# Side-chain changes in a nanobody against a nuclear transport factor 2 family protein

A binder that covers nonpolar side chains set among acidic ones faces a chemical problem: it must displace water from the former without burying the latter unpaired. A largely helical site on a nuclear transport factor 2 family protein from Geovibrionaceae posed this problem for a nanobody (VHH). Every structure and binding effect described here was predicted by computation, not measured.

Target sequence: MTETLTPSEIIQFRAECYRNLDGRGVFSLYSERSELCRFFSEESFHDHFSRQTAGSTHAGVKIVSEQCKGGLAEVKYIEYIHEGALLVSYYSKTALVTEDGQWKILRESREMRKNAITT

Starting nanobody: QLQLVESGGGLVQAGGSLRLSCTASGRPLILGWFRQGPGKEREFVASIIWVLGKTYYADSVKGRFTISRDNAKNTLYLQMNSLKSEDTAVYYCAKISGPPNLARQPNPDTADVWGKGTRVTVSS

Predicted complex (target, then binder):
Amino acid sequence: MTETLTPSEIIQFRAECYRNLDGRGVFSLYSERSELCRFFSEESFHDHFSRQTAGSTHAGVKIVSEQCKGGLAEVKYIEYIHEGALLVSYYSKTALVTEDGQWKILRESREMRKNAITT
Amino acid sequence: QLQLVESGGGLVQAGGSLRLSCTASGRPLILGWFRQGPGKEREFVASIIWVLGKTYYADSVKGRFTISRDNAKNTLYLQMNSLKSEDTAVYYCAKISGPPNLARQPNPDTADVWGKGTRVTVSS
């Protein structure tokens, strides 16, 4: 009996963590089996995140599709990122698994860049 | 530094209604209302995940209280209907920190920014 966030809601929440410069929030959404959690601790990711956010900021997402089968999900979405004065969009794909009743990010990839839009 | 300012508390008769407001100086990820009655510990009332508009309620207030937000004003609301004497408390607005599943049943330990509180008294 839990009202968990859906896979798509996890992706939307992550985008807001980026916009708020909340690296700990980002880290909390990743599966212990993900590369992010294997490379970083919470503290080392926080430090990494703080250094990496200069010059670009997350501007949001548009969910394209979500597919769930058992404890595995895949979300396809468009990410919008400010890179200086340019708003860039990406096709992105994220695989999620359940851990302790919560969806967690396992793997992700960015596909082809679409159009750059000046803001 | 995020600041939270509550308003709208007061004296109301049982069965009445009251709306609390909490103005935030920034864009929080998860906000909630907690309350502390006389001689009691602070307890969860309602929360919202701001970007998603997803809301959660303590069982004791479900169906009577409604949490909502106004993006343009950075303001969180708590509409309290069908008030009972046991709703008498100081009501606090708080920023809830941690993973989003904490929004479902946050405890006071998950809050890292608190308002000063606004007093609500429900008379018989």

Residues are numbered sequentially along each chain, not by an antibody scheme. At the start, binder residues L29, I30, I49 and P100 surrounded target F13, while binder R27 and K54 formed salt bridges with target E16 and E9, respectively. Each step applied one change to the incumbent, the best design so far, and was judged against it.

## The contact with target S28

Step 1, P99→D, was predicted to improve binding, and the variant became the incumbent. The binder's proline had only grazed target S28, a helix residue, whereas the aspartate rested against it. A polar side chain may have suited the serine better, or removing the proline ring may have let the loop settle closer.

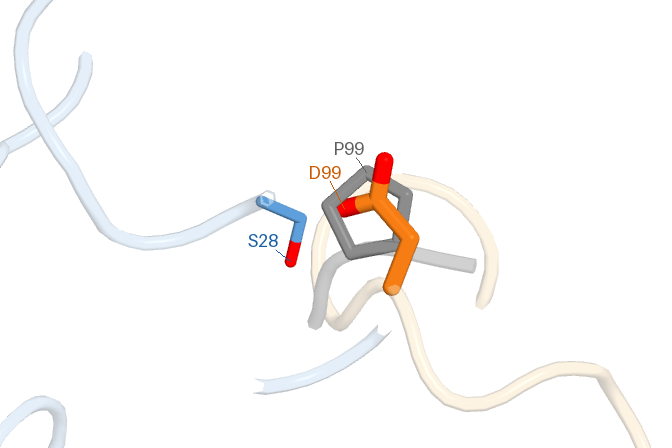
P99→D is shown beside target S28, with the old side chain in gray, the new one in orange and the target in blue. Here and below, any dashes link polar atoms that lie close in one sampled model; some don't hold up in repeat predictions, and the text doesn't count them.

## The helix from target E9 to N20

In step 2, L52→R was predicted to impair binding severely and was discarded. The leucine had lain against target L5, E9 and Q12, but with arginine the nanobody could not be placed reliably. Although target E9 offered an opposite charge, the position probably needed a compact nonpolar group more than a long, strongly hydrated one.

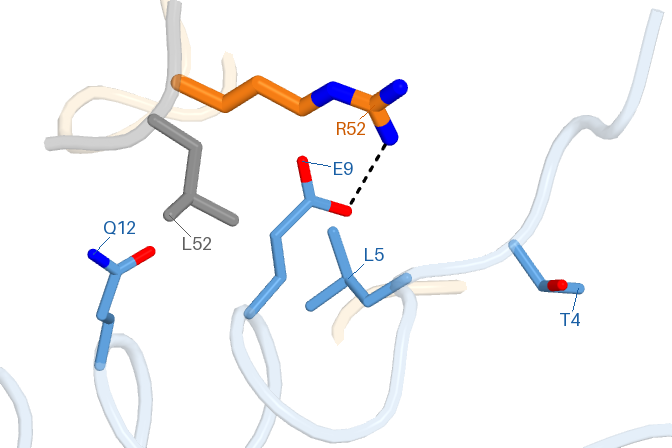
L52→R is shown with target T4, L5, E9 and Q12.

The I30→Y change of step 3 was computed to be highly unfavorable, so the isoleucine stayed. It had packed against target F13, and the tyrosine variant yielded no trustworthy complex. Aromatic rings can pair well, but only with enough room and a suitable angle, which this position may not have offered.

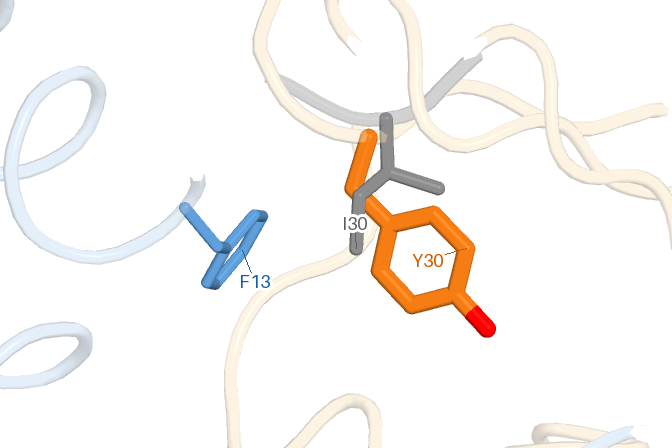
I30→Y appears next to target F13.

Step 4 introduced V51→L, which was predicted to be harmful and was not kept. Both side chains lay against target E16, so the contacts did not explain the loss. Leucine's greater reach may have been awkward beside the glutamate.

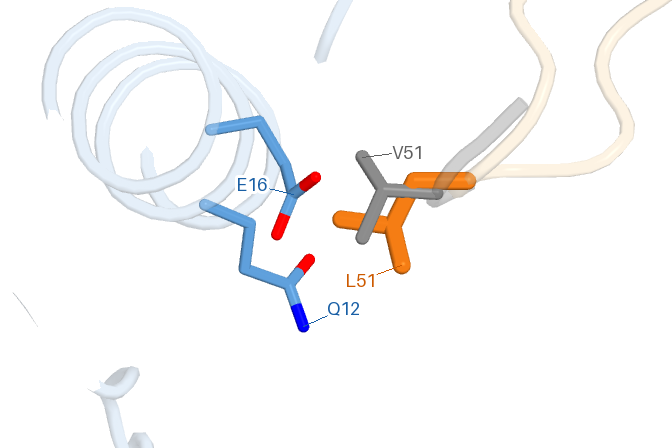
V51→L is drawn with target Q12 and E16.

V51→S, in step 5, was predicted to be harmless but no better, leaving the incumbent in place. Serine maintained the contact with target E16 despite being smaller and polar. This suggested that valine's hydrophobicity contributed little here.

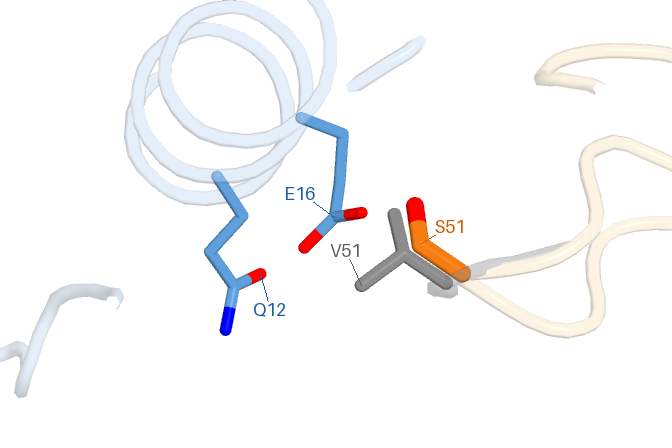
V51→S is shown alongside target Q12 and E16.

In step 6, K54→N was computed to be unfavorable and was dropped. The lysine's salt bridge with target E9 gave way to glancing contacts with target L5 and E9. Asparagine is shorter and neutral, so the missing charge pair was a likely cause.

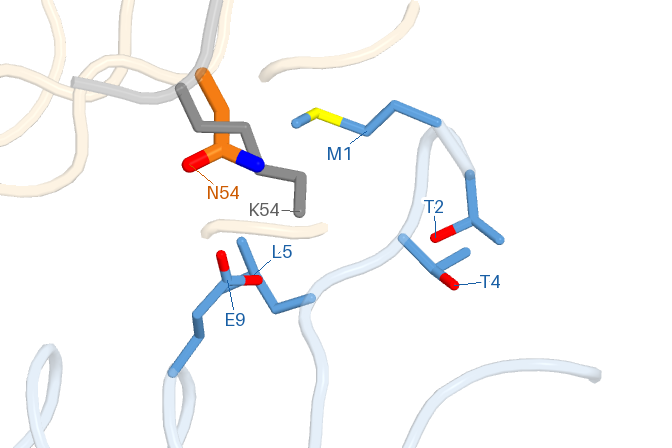
K54→N appears with target M1, T2, T4, L5 and E9.

Step 7, I30→F, was predicted to be very harmful, and the incumbent stood. Where isoleucine had met target F13, phenylalanine left the binding arrangement uncertain. Since tyrosine had behaved alike, the bulk or shape of the ring was a more plausible problem than tyrosine's hydroxyl.

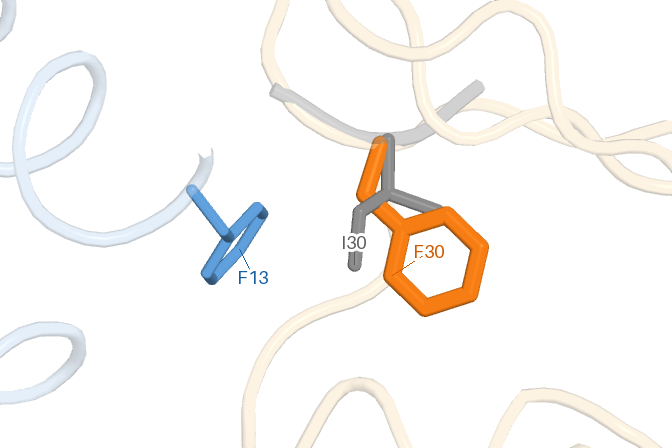
I30→F is drawn beside target F13.

The V51→T change in step 8 was computed to be neutral and was not carried forward. Threonine, close to valine in shape, kept the contact with target E16. Elsewhere, binder K54 gained a contact with target L5, and binder R104 lost one with target E3. Position 51 thus seemed more sensitive to added size than to polarity.

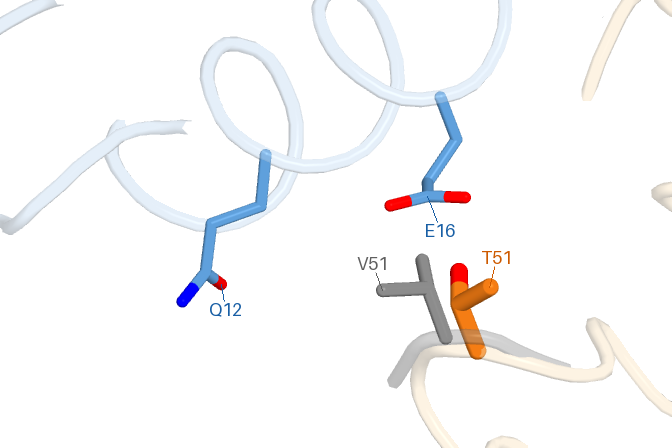
V51→T is shown with target Q12 and E16.

In step 9, binder L29→K was predicted to impair binding greatly and was rejected. The leucine had spanned target F13, E16, C17, N20 and D22, whereas the lysine variant had no dependable placement. The nearby acids apparently could not compensate for putting a charge against the nonpolar surface of target F13 and C17.

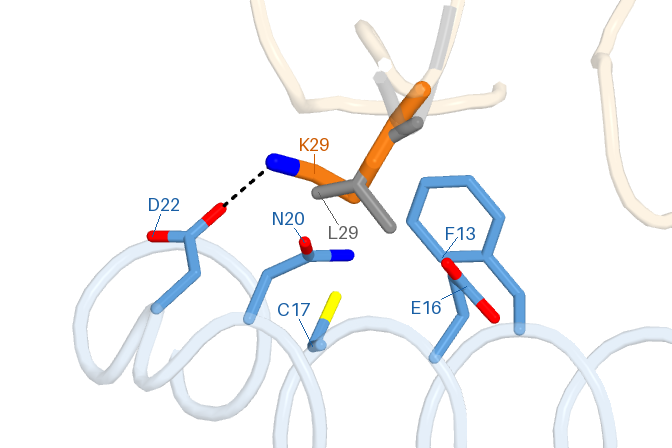
Binder L29→K is shown among target F13, E16, C17, N20 and D22.

Step 10, K54→Q, was computed to be strongly unfavorable, and lysine was retained. No reliable complex emerged to show what replaced the salt bridge with target E9. Glutamine reaches farther than asparagine and can form hydrogen bonds, but neither property appeared to substitute for the positive charge.

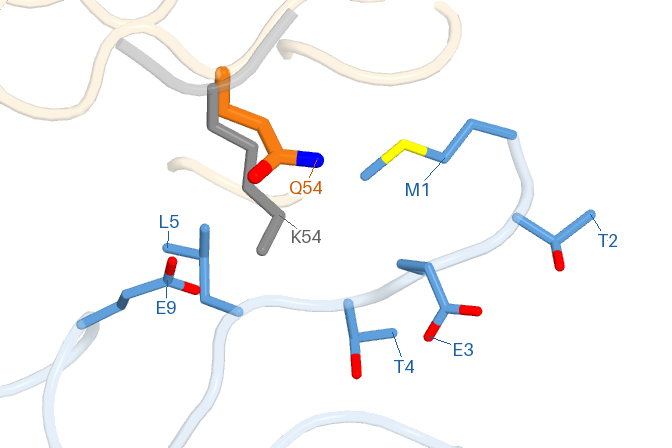
K54→Q is drawn with target M1 through L5 and E9.

K54→M, in step 11, was also predicted to be very harmful and was set aside. Methionine resembles lysine's flexible nonpolar stem but cannot form a salt bridge with target E9, and the variant's position on the target was unresolved. The losses with all three neutral replacements pointed to the charge, although the contacts did not explain why asparagine cost least.

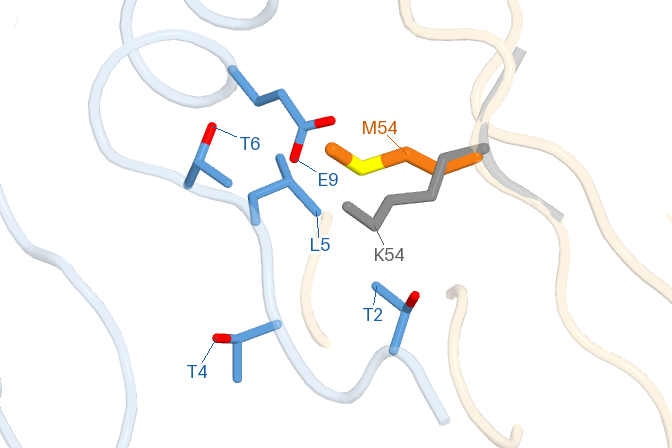
K54→M is overlaid on the incumbent's pose, with target T2, T4, L5, T6 and E9.

## The region around target D22 and S28

In step 12, D99→R was predicted to leave binding about unchanged, so the aspartate remained. Arginine preserved the contact with target S28 and added a salt bridge with target E42, while binder K54 picked up target L5. The new pair may have repaid only the cost of dehydrating and immobilizing its partners. Because opposite charges fared alike, the gain in step 1 probably owed more to the S28 contact or the removal of proline than to negative charge.

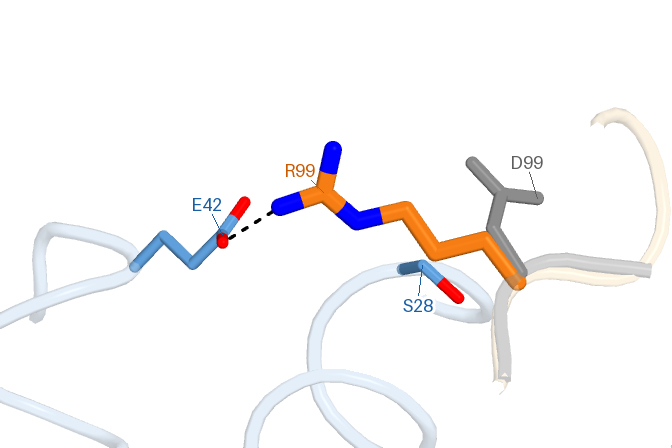
D99→R appears with target S28 and E42.

Step 13, G98→S, was predicted to be helpful and was adopted. Glycine had merely brushed target F13, D22, G25 and S28, whereas serine formed a hydrogen bond with D22. Binder K54 and Y56 also gained contacts with target L5 and T2, respectively, and binder R104 lost its contact with target E3. A small hydroxyl-bearing side chain suits a carboxylate and plausibly accounted for the gain, though the other shifts may have contributed.

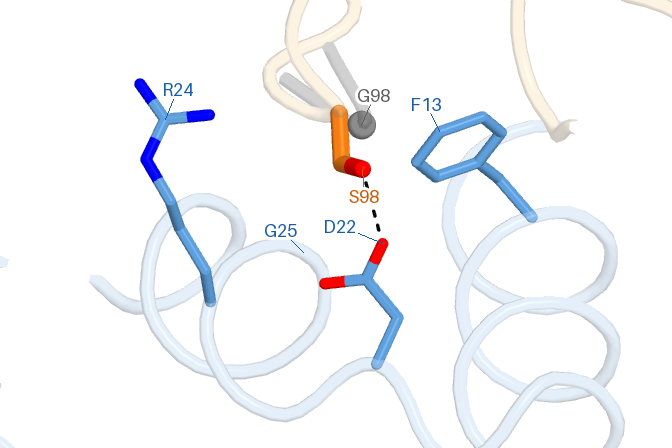
G98→S is shown with target F13, D22, R24 and G25.

## The binder loops around target F13

Binder L29→V, in step 14, was computed to be favorable and entered the incumbent. Valine kept the contacts with target F13, E16, C17 and N20 but no longer reached D22. Binder S98 now touched target F13, and binder R104 lost a contact with target T4. The shorter side chain may have preserved the nonpolar cover while leaving more room for the serine beside target D22.

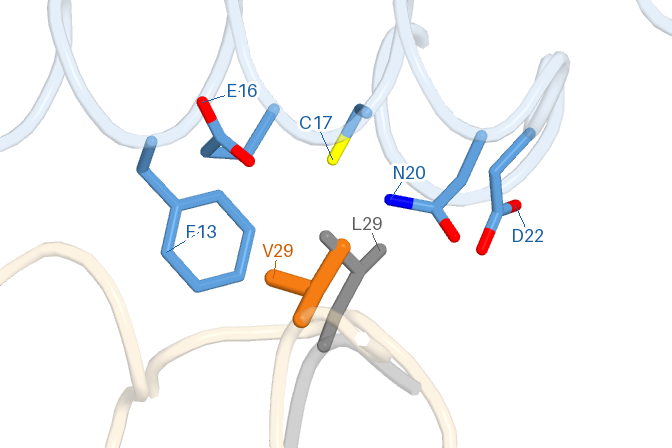
Binder L29→V is drawn among target F13, E16, C17, N20 and D22.

In step 15, S97→R was predicted to improve binding and was kept. Neither residue made a persistent contact with the target, so direct contacts did not explain the result. An effect on loop shape or a longer-range attraction to the acidic site was possible.

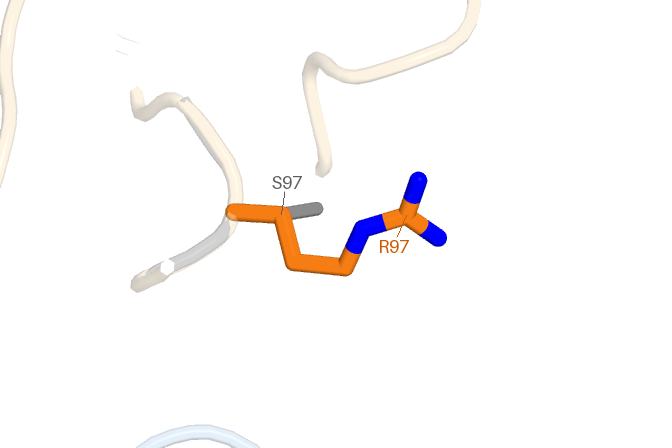
S97→R is shown alone, with no target residue near enough to be drawn.

## The assembled interface

The best design overall carried L29→V + S97→R + G98→S + P99→D. It was predicted to bind far better than the starting nanobody, and its interface was modelled with confidence.

Final nanobody: QLQLVESGGGLVQAGGSLRLSCTASGRPVILGWFRQGPGKEREFVASIIWVLGKTYYADSVKGRFTISRDNAKNTLYLQMNSLKSEDTAVYYCAKIRSDPNLARQPNPDTADVWGKGTRVTVSS

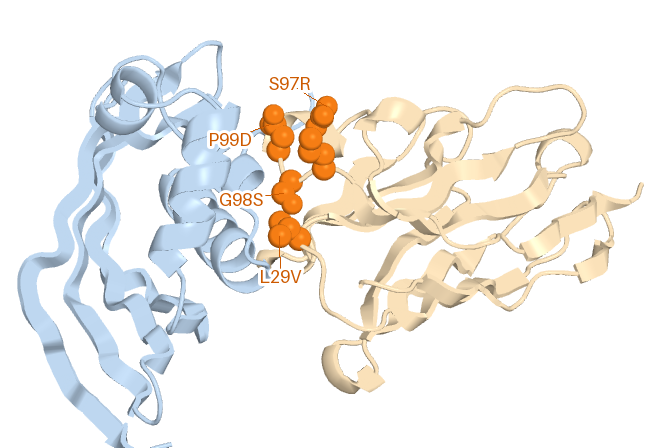
The whole final complex is shown with the target in pale blue, the binder in pale orange and the side chains that differ from the start as orange spheres.

The predictions favored a nonpolar core in which binder V29, I30, I49 and P100 covered target F13, while I49, L52 and P100 covered target L5. Branched aliphatic side chains did best at positions 29, 30 and 52, with valine preferred to leucine at 29. Around this core, the target's acids had specific partners: binder K54 paired with E3 and E9, R27 paired with E16, and S98 hydrogen-bonded to D22. Binder R27, I49 and P100 were never varied, so their roles rested on modelled contacts alone.

For a binder to this site, the predictions therefore favored keeping that core, together with a positive charge at 54, a small hydrogen-bond donor at 98 and, for unclear reasons, arginine at 97. They allowed either charge in place of proline at 99, and a small side chain, polar or not, at 51. They disfavored aromatic rings at 30, long positive side chains at 29 or 52, added bulk at 51 and neutral replacements for the lysine at 54.